Target, a DUF3253 domain-containing protein from Hyphomicrobiales: MVDADTIRTAIRTVADEGGIGKSLCPSEVARALAGKDEKAWRLLMKPIRAVAVRMAEEGEIRLTRKGKPVDPRAFKGIYRITLGPDQC

Starting antibody Fv: VH: EVKLQESGGGLVQPGGSLKLSCATSGFTFSDYIMYWVRQTPEKRLEWVAYIRYDGSSTYYPDTVKGRFTISRDNAKNTLYLQMSRLKSEDTAMYYCARGRRKSGFHYWGQGTTVTVSS VL: DIVLTQSPSSLSASLGDTITITCHASQNVYIFLSWYQQKPGNIPKLLIYKASTLQTGVPSRFSGSGSGTGFTLTISSLQPEDIATYYCQQNFYKPYTFGGGTKLEIK

The site was largely helical. The heavy chain (HC) initially met Asp16 with HC Ile33, HC Tyr50 and a salt bridge from HC Arg52, while its CDR-H3 loop lay against Glu17. The light chain (LC) set aromatic rings against a patch including Thr6, Ala10, Val14, Ala32 and Leu33.

Binder residues carry HC or LC, unprefixed residues belong to the target, and numbering is sequential along each chain. All structures and binding outcomes here were computational predictions, not measurements.

## Variant 1: HC 100, LC 31

HC Arg100 to Glu with LC Ile31 to Thr ranked higher than the start and became the reference, the design on which subsequent variants were built and judged. The isoleucine had only rested against Ala32; threonine added hydrogen bonds to its backbone. HC 100 merely grazed Glu17 either way, making the LC substitution the more visible, though unisolated, explanation.

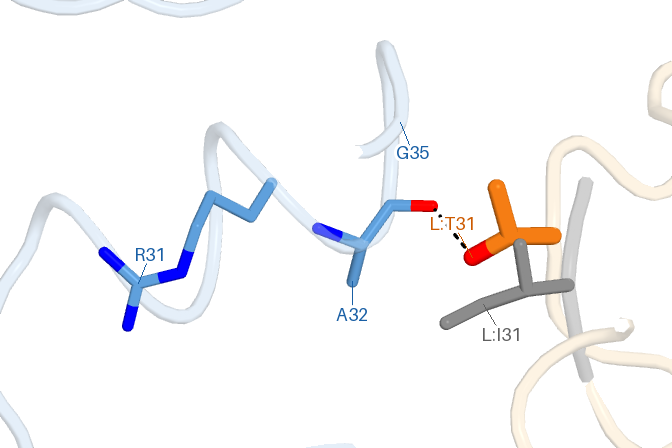
LC Ile31 to Thr beside Arg31, Ala32 and Gly35, with the old side chain gray, the new one orange and target residues blue. Here and below, any dashes link polar atoms that lie close in one sampled model; the text counts only contacts that most of the models share.

## Variant 2: HC 54, 102, 103

The calculation favored HC Asp54 to Ser, HC Lys102 to Phe and HC Ser103 to Thr, and all were kept. Where lysine had hardly reached the target, phenylalanine lay against Val14, Glu28 and Ala32, plausibly burying nonpolar surface. A backbone hydrogen bond to Glu17 shifted from HC 103 to HC 102. HC Ser54 reached Cys88, while HC Tyr50 lost its bond to Asp16.

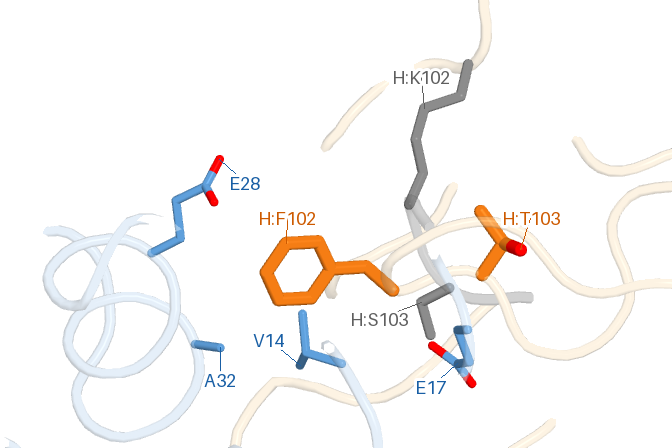
HC Lys102 to Phe and HC Ser103 to Thr, with Val14, Glu17, Glu28 and Ala32.

## Variant 3: HC 31, LC 31, 91

HC Asp31 to Glu, LC Thr31 to Met and LC Asn91 to His had a positive predicted effect, giving a new reference. Methionine gave up threonine's side-chain hydrogen bond but kept the backbone pairing with Ala32 and extended to Gly35. The other two positions retained their bonds to Ile20 and Glu17. HC Tyr50 regained Asp16 as LC Tyr96 lost its bond to Glu17, so no single cause stood out.

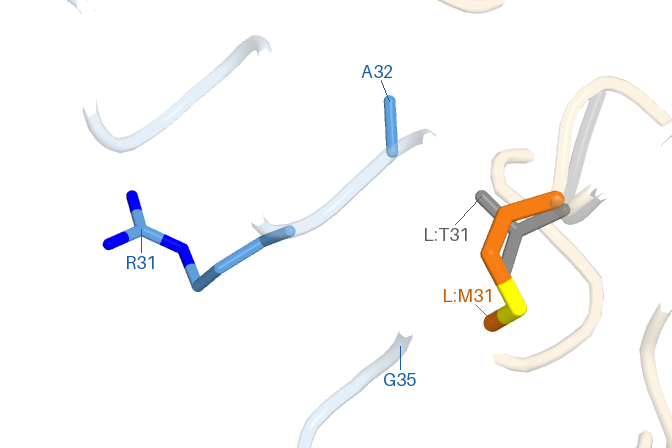
LC Thr31 to Met near Arg31, Ala32 and Gly35.

## Variant 4: HC 55, 104

HC Gly55 to Glu with HC Gly104 to Trp ranked far lower and was dropped. Tryptophan added packing against Thr13 and Glu17 and a hydrogen bond to the latter, while HC 55 stayed out of contact. HC Tyr32 left Gly19, but the contacts hardly explained so large a fall. Replacing flexible glycines may have strained the loops.

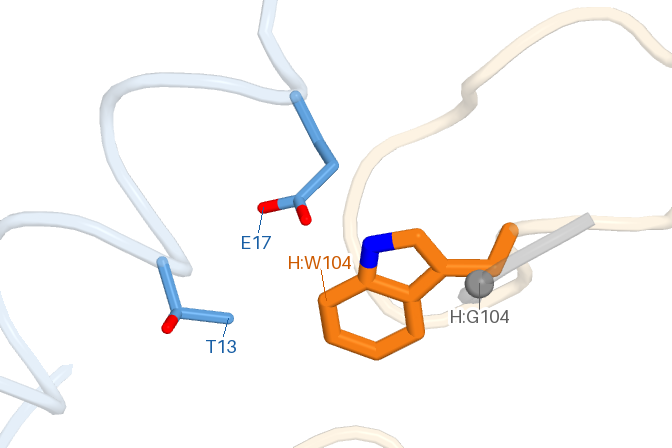
HC Gly104 to Trp beside Thr13 and Glu17.

## Variant 5: HC 54, LC 92

The predicted effect of HC Ser54 to Ala with LC Phe92 to Trp was strongly negative. The larger ring met the same residues as before, and alanine bonded to Asp86 through its backbone in place of serine's hydroxyl. HC Arg101 lost its salt bridge to Glu28. These modest changes left the size of the penalty unexplained, and the reference stood.

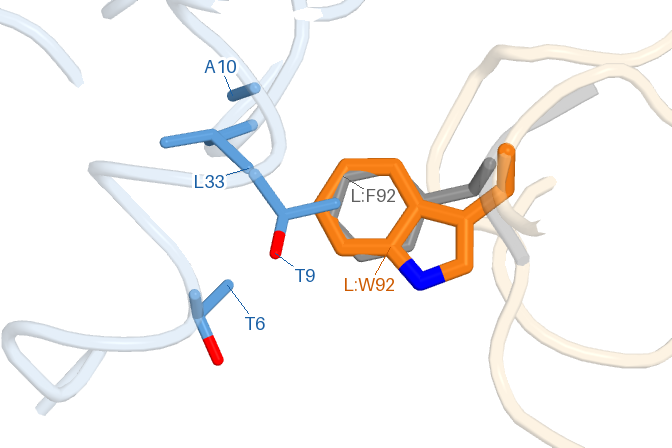
LC Phe92 to Trp among Thr6, Thr9, Ala10 and Leu33.

## Variant 6: HC 52, 101

HC Arg52 to Tyr with HC Arg101 to Leu was heavily disfavored and discarded. The variant could not be placed reliably on the target. In the reference, these arginines had formed salt bridges with Asp16 and Glu28 respectively, so removing both probably spoiled the match to an acidic surface.

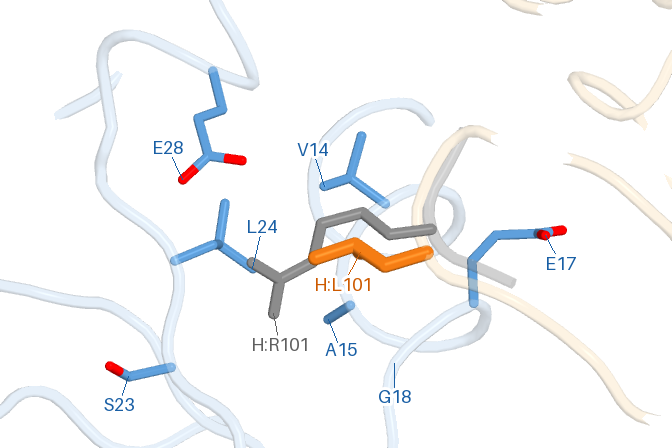
HC Arg101 to Leu, with Val14, Glu17, Ser23, Leu24 and Glu28.

## Variant 7: HC 54, 102, 104

Combining HC Ser54 to Gln, HC Phe102 to Met and HC Gly104 to Val ranked lower, leaving the reference unchanged. Methionine kept the ring's contacts with Val14 and Ala32 but not Glu28. Glutamine traded a hydrogen bond to Asp86 for contact with Cys88, and valine added bulk without new interactions.

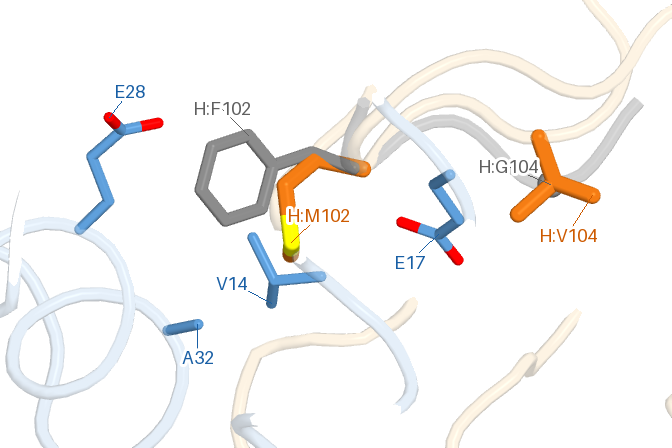
HC Phe102 to Met and HC Gly104 to Val near Val14, Glu17, Glu28 and Ala32.

## Variant 8: HC 54, 55, 99

HC Ser54 to Gly, HC Gly55 to Tyr and HC Gly99 to Ser ranked about level with the reference and were not adopted. HC Ser99 gained a hydrogen bond to the Glu17 backbone, HC Gly54 held Asp86 only through its main chain, and the tyrosine just brushed Asp86. Small gains and losses may have cancelled.

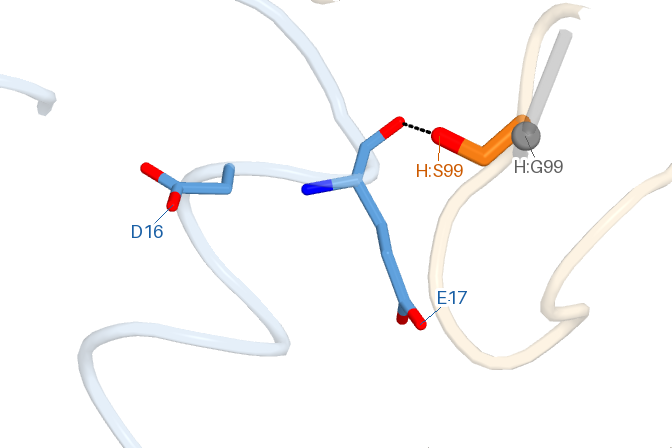
HC Gly99 to Ser beside Asp16 and Glu17.

## Variant 9: HC 54, 101

The calculation strongly disfavored HC Ser54 to Asp with HC Arg101 to Gly, and neither was kept. Glycine preserved the backbone pairing with Glu17 but lost the arginine's contacts with Val14, Ser23, Leu24 and Glu28, suggesting that the side chain mattered. HC 54 let go of Asp86, perhaps through repulsion between carboxylates.

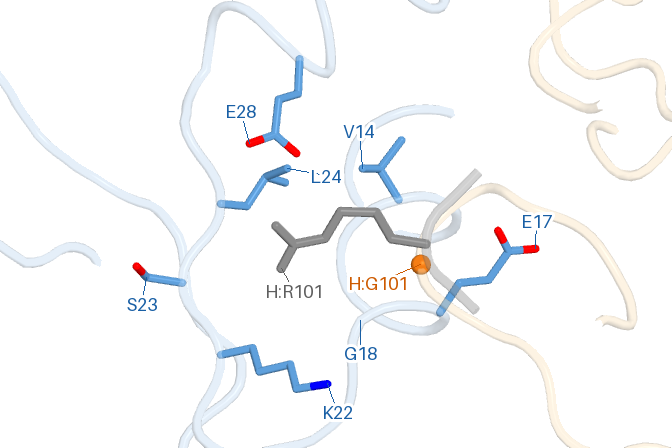
HC Arg101 to Gly, with Val14, Glu17, Ser23, Leu24 and Glu28.

## Variant 10: HC 100, LC 91

HC Glu100 to Tyr with LC His91 to Glu had a large negative predicted effect and was set aside. A hydrogen bond from histidine to Glu17 gave way to two neighboring negative charges, a likely penalty. HC 100 remained peripheral, while HC Arg101 lost hold of Val14 and Ser23.

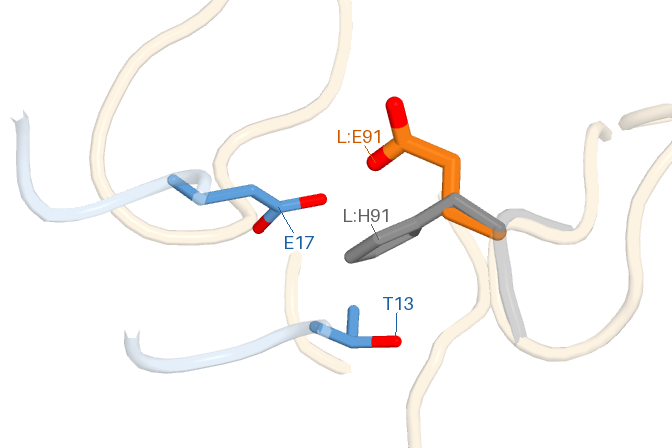
LC His91 to Glu near Thr13 and Glu17.

## Variant 11: HC 32, 99

For HC Tyr32 to His with HC Gly99 to Ile, the predicted effect was roughly neutral, and the reference stayed. Packing loosened at Gly19 and grew at Glu17, and HC Arg52 gained hydrogen bonds to Gln87. The bond from HC Tyr50 to Asp16 and the bridge from HC Arg101 to Glu28 disappeared, suggesting that neither was indispensable.

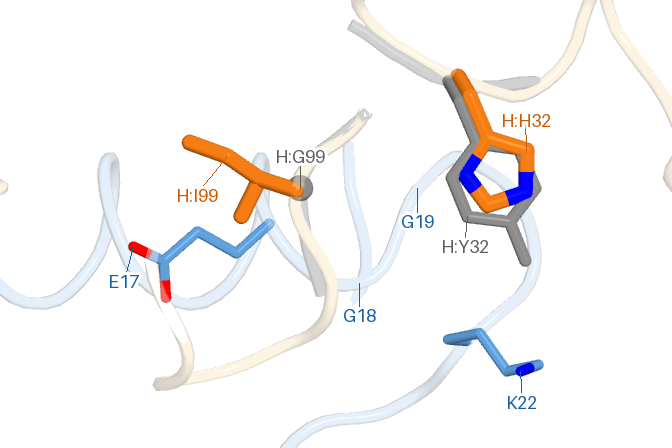
HC Tyr32 to His and HC Gly99 to Ile, with Glu17, Gly18, Gly19 and Lys22.

## Variant 12: HC 35, 53, 99, LC 30

HC Tyr35 to His, HC Tyr53 to Asn, HC Gly99 to Asn and LC Tyr30 to Glu together ranked far lower and were dropped. No dependable binding geometry emerged. HC Tyr53 had bonded to Asp16 and leaned on Ile20 and Asp86, while LC Tyr30 had covered Thr6 and Leu33. Smaller polar replacements plausibly sacrificed that packing.

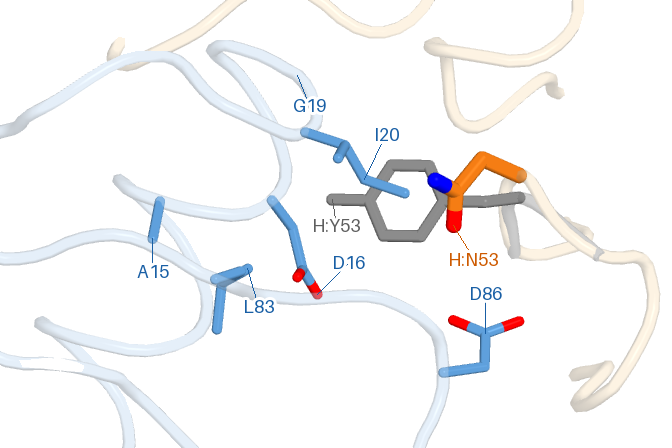
HC Tyr53 to Asn, laid onto the earlier design's pose, near Asp16, Ile20 and Asp86.

## Variant 13: HC 53, 56, 102

A strongly negative predicted effect ruled out HC Tyr53 to Arg, HC Ser56 to Asp and HC Phe102 to Glu. Arginine gained a salt bridge to Asp16 but abandoned Ile20. The new aspartate sat near Asp86 and the new glutamate near Glu28, so repulsion and lost packing probably outweighed that bridge.

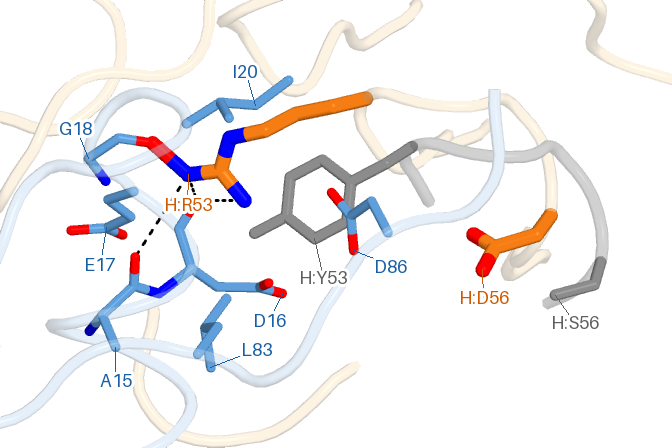
HC Tyr53 to Arg and HC Ser56 to Asp, with Asp16, Gly18, Ile20 and Asp86.

## Variant 14: HC 32, 56, 104

HC Tyr32 to Ser, HC Ser56 to Ala and HC Gly104 to Arg were disfavored and not retained. Arginine formed salt bridges with Asp16 and Glu17, where glycine had made little contact. However, HC 32 left Gly19, HC Glu31 lost its backbone bond to Ile20, and HC Phe102 parted from Glu28. Accommodating the long side chain may have displaced its neighbors.

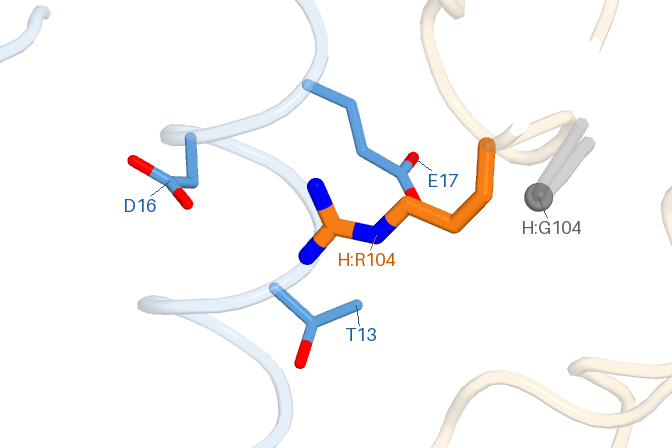
HC Gly104 to Arg beside Thr13, Asp16 and Glu17.

## Variant 15: HC 53, 101, LC 30

With HC Tyr53 to Phe, HC Arg101 to Asn and LC Tyr30 to Leu, the design ranked far lower, and the reference held. The modelled complex was too uncertain for contacts to be read. Asparagine lacked arginine's reach and charge, a plausible cause given variants 6 and 9, though either tyrosine substitution could have contributed.

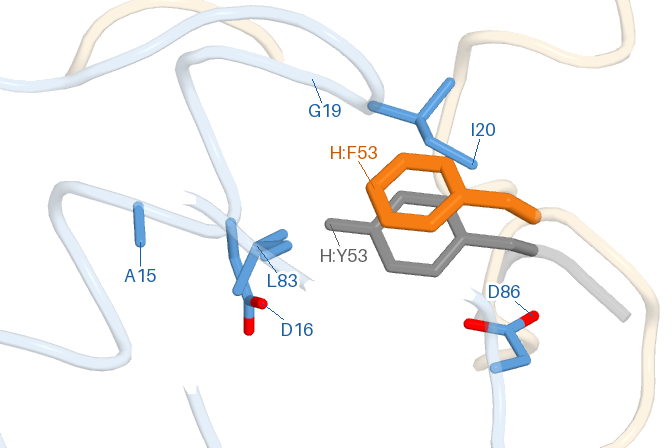
HC Tyr53 to Phe near Asp16, Ile20 and Asp86.

## Variant 16: HC 30, 32, 53, 104

HC Ser30 to Phe, HC Tyr32 to Thr, HC Tyr53 to Met and HC Gly104 to Ala ranked higher and became the reference. Methionine gave up tyrosine's hydrogen bonds but fitted against Asp16, Gly19, Ile20 and Cys88, and HC Ser54 bonded to the Cys88 backbone. HC Thr32 made no lasting contact, and the other two positions stayed marginal. Flexible nonpolar packing at HC 53 was a plausible explanation, but was not tested alone.

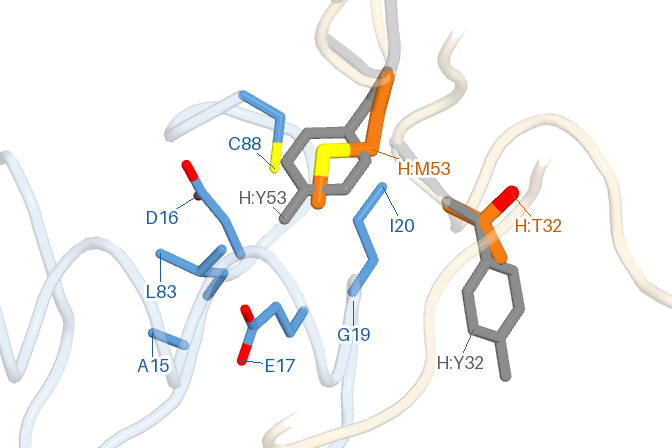
HC Tyr53 to Met and HC Tyr32 to Thr, with Asp16, Gly19, Ile20 and Cys88.

## The resulting design

Variant 16, which also carried the changes from variants 1 to 3, was the best overall. It ranked far higher than the start and had a confidently predicted interface.

Final sequence: VH: EVKLQESGGGLVQPGGSLKLSCATSGFTFFETIMYWVRQTPEKRLEWVAYIRMSGSSTYYPDTVKGRFTISRDNAKNTLYLQMSRLKSEDTAMYYCARGERFTAFHYWGQGTTVTVSS VL: DIVLTQSPSSLSASLGDTITITCHASQNVYMFLSWYQQKPGNIPKLLIYKASTLQTGVPSRFSGSGSGTGFTLTISSLQPEDIATYYCQQHFYKPYTFGGGTKLEIK

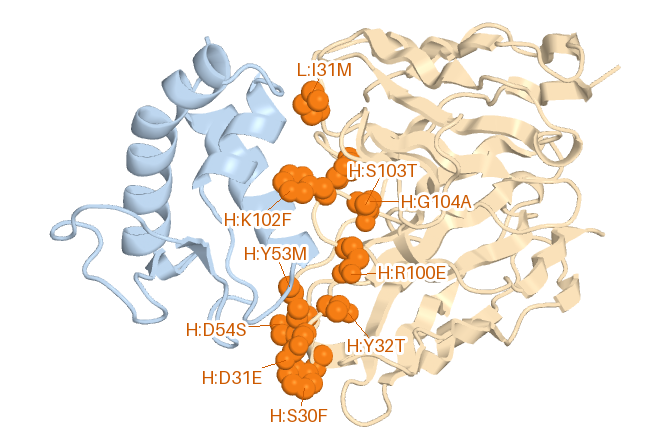
The whole final complex, with the target pale blue, the binder pale orange and side chains differing from the start as orange spheres.

The predictions favored arginine at HC 52 to pair with Asp16, arginine at HC 101 to reach Val14, Ser23 and Leu24, and a hydrogen-bond partner for Glu17, such as histidine, at LC 91. They also favored nonpolar coverage: phenylalanine at HC 102, methionine at HC 53 and LC 31, and the original rings retained at LC 30, LC 32 and LC 92. Backbone bonds from HC 31 to Ile20 and from LC 31 to Ala32 supported that packing.

Because substitutions always came in groups, these preferences remained inferences. The calculation disfavored designs that replaced HC Arg101, enlarged LC Phe92, put anything bigger than alanine at HC 104, or pointed new acidic side chains at Glu17, Glu28 or Asp86.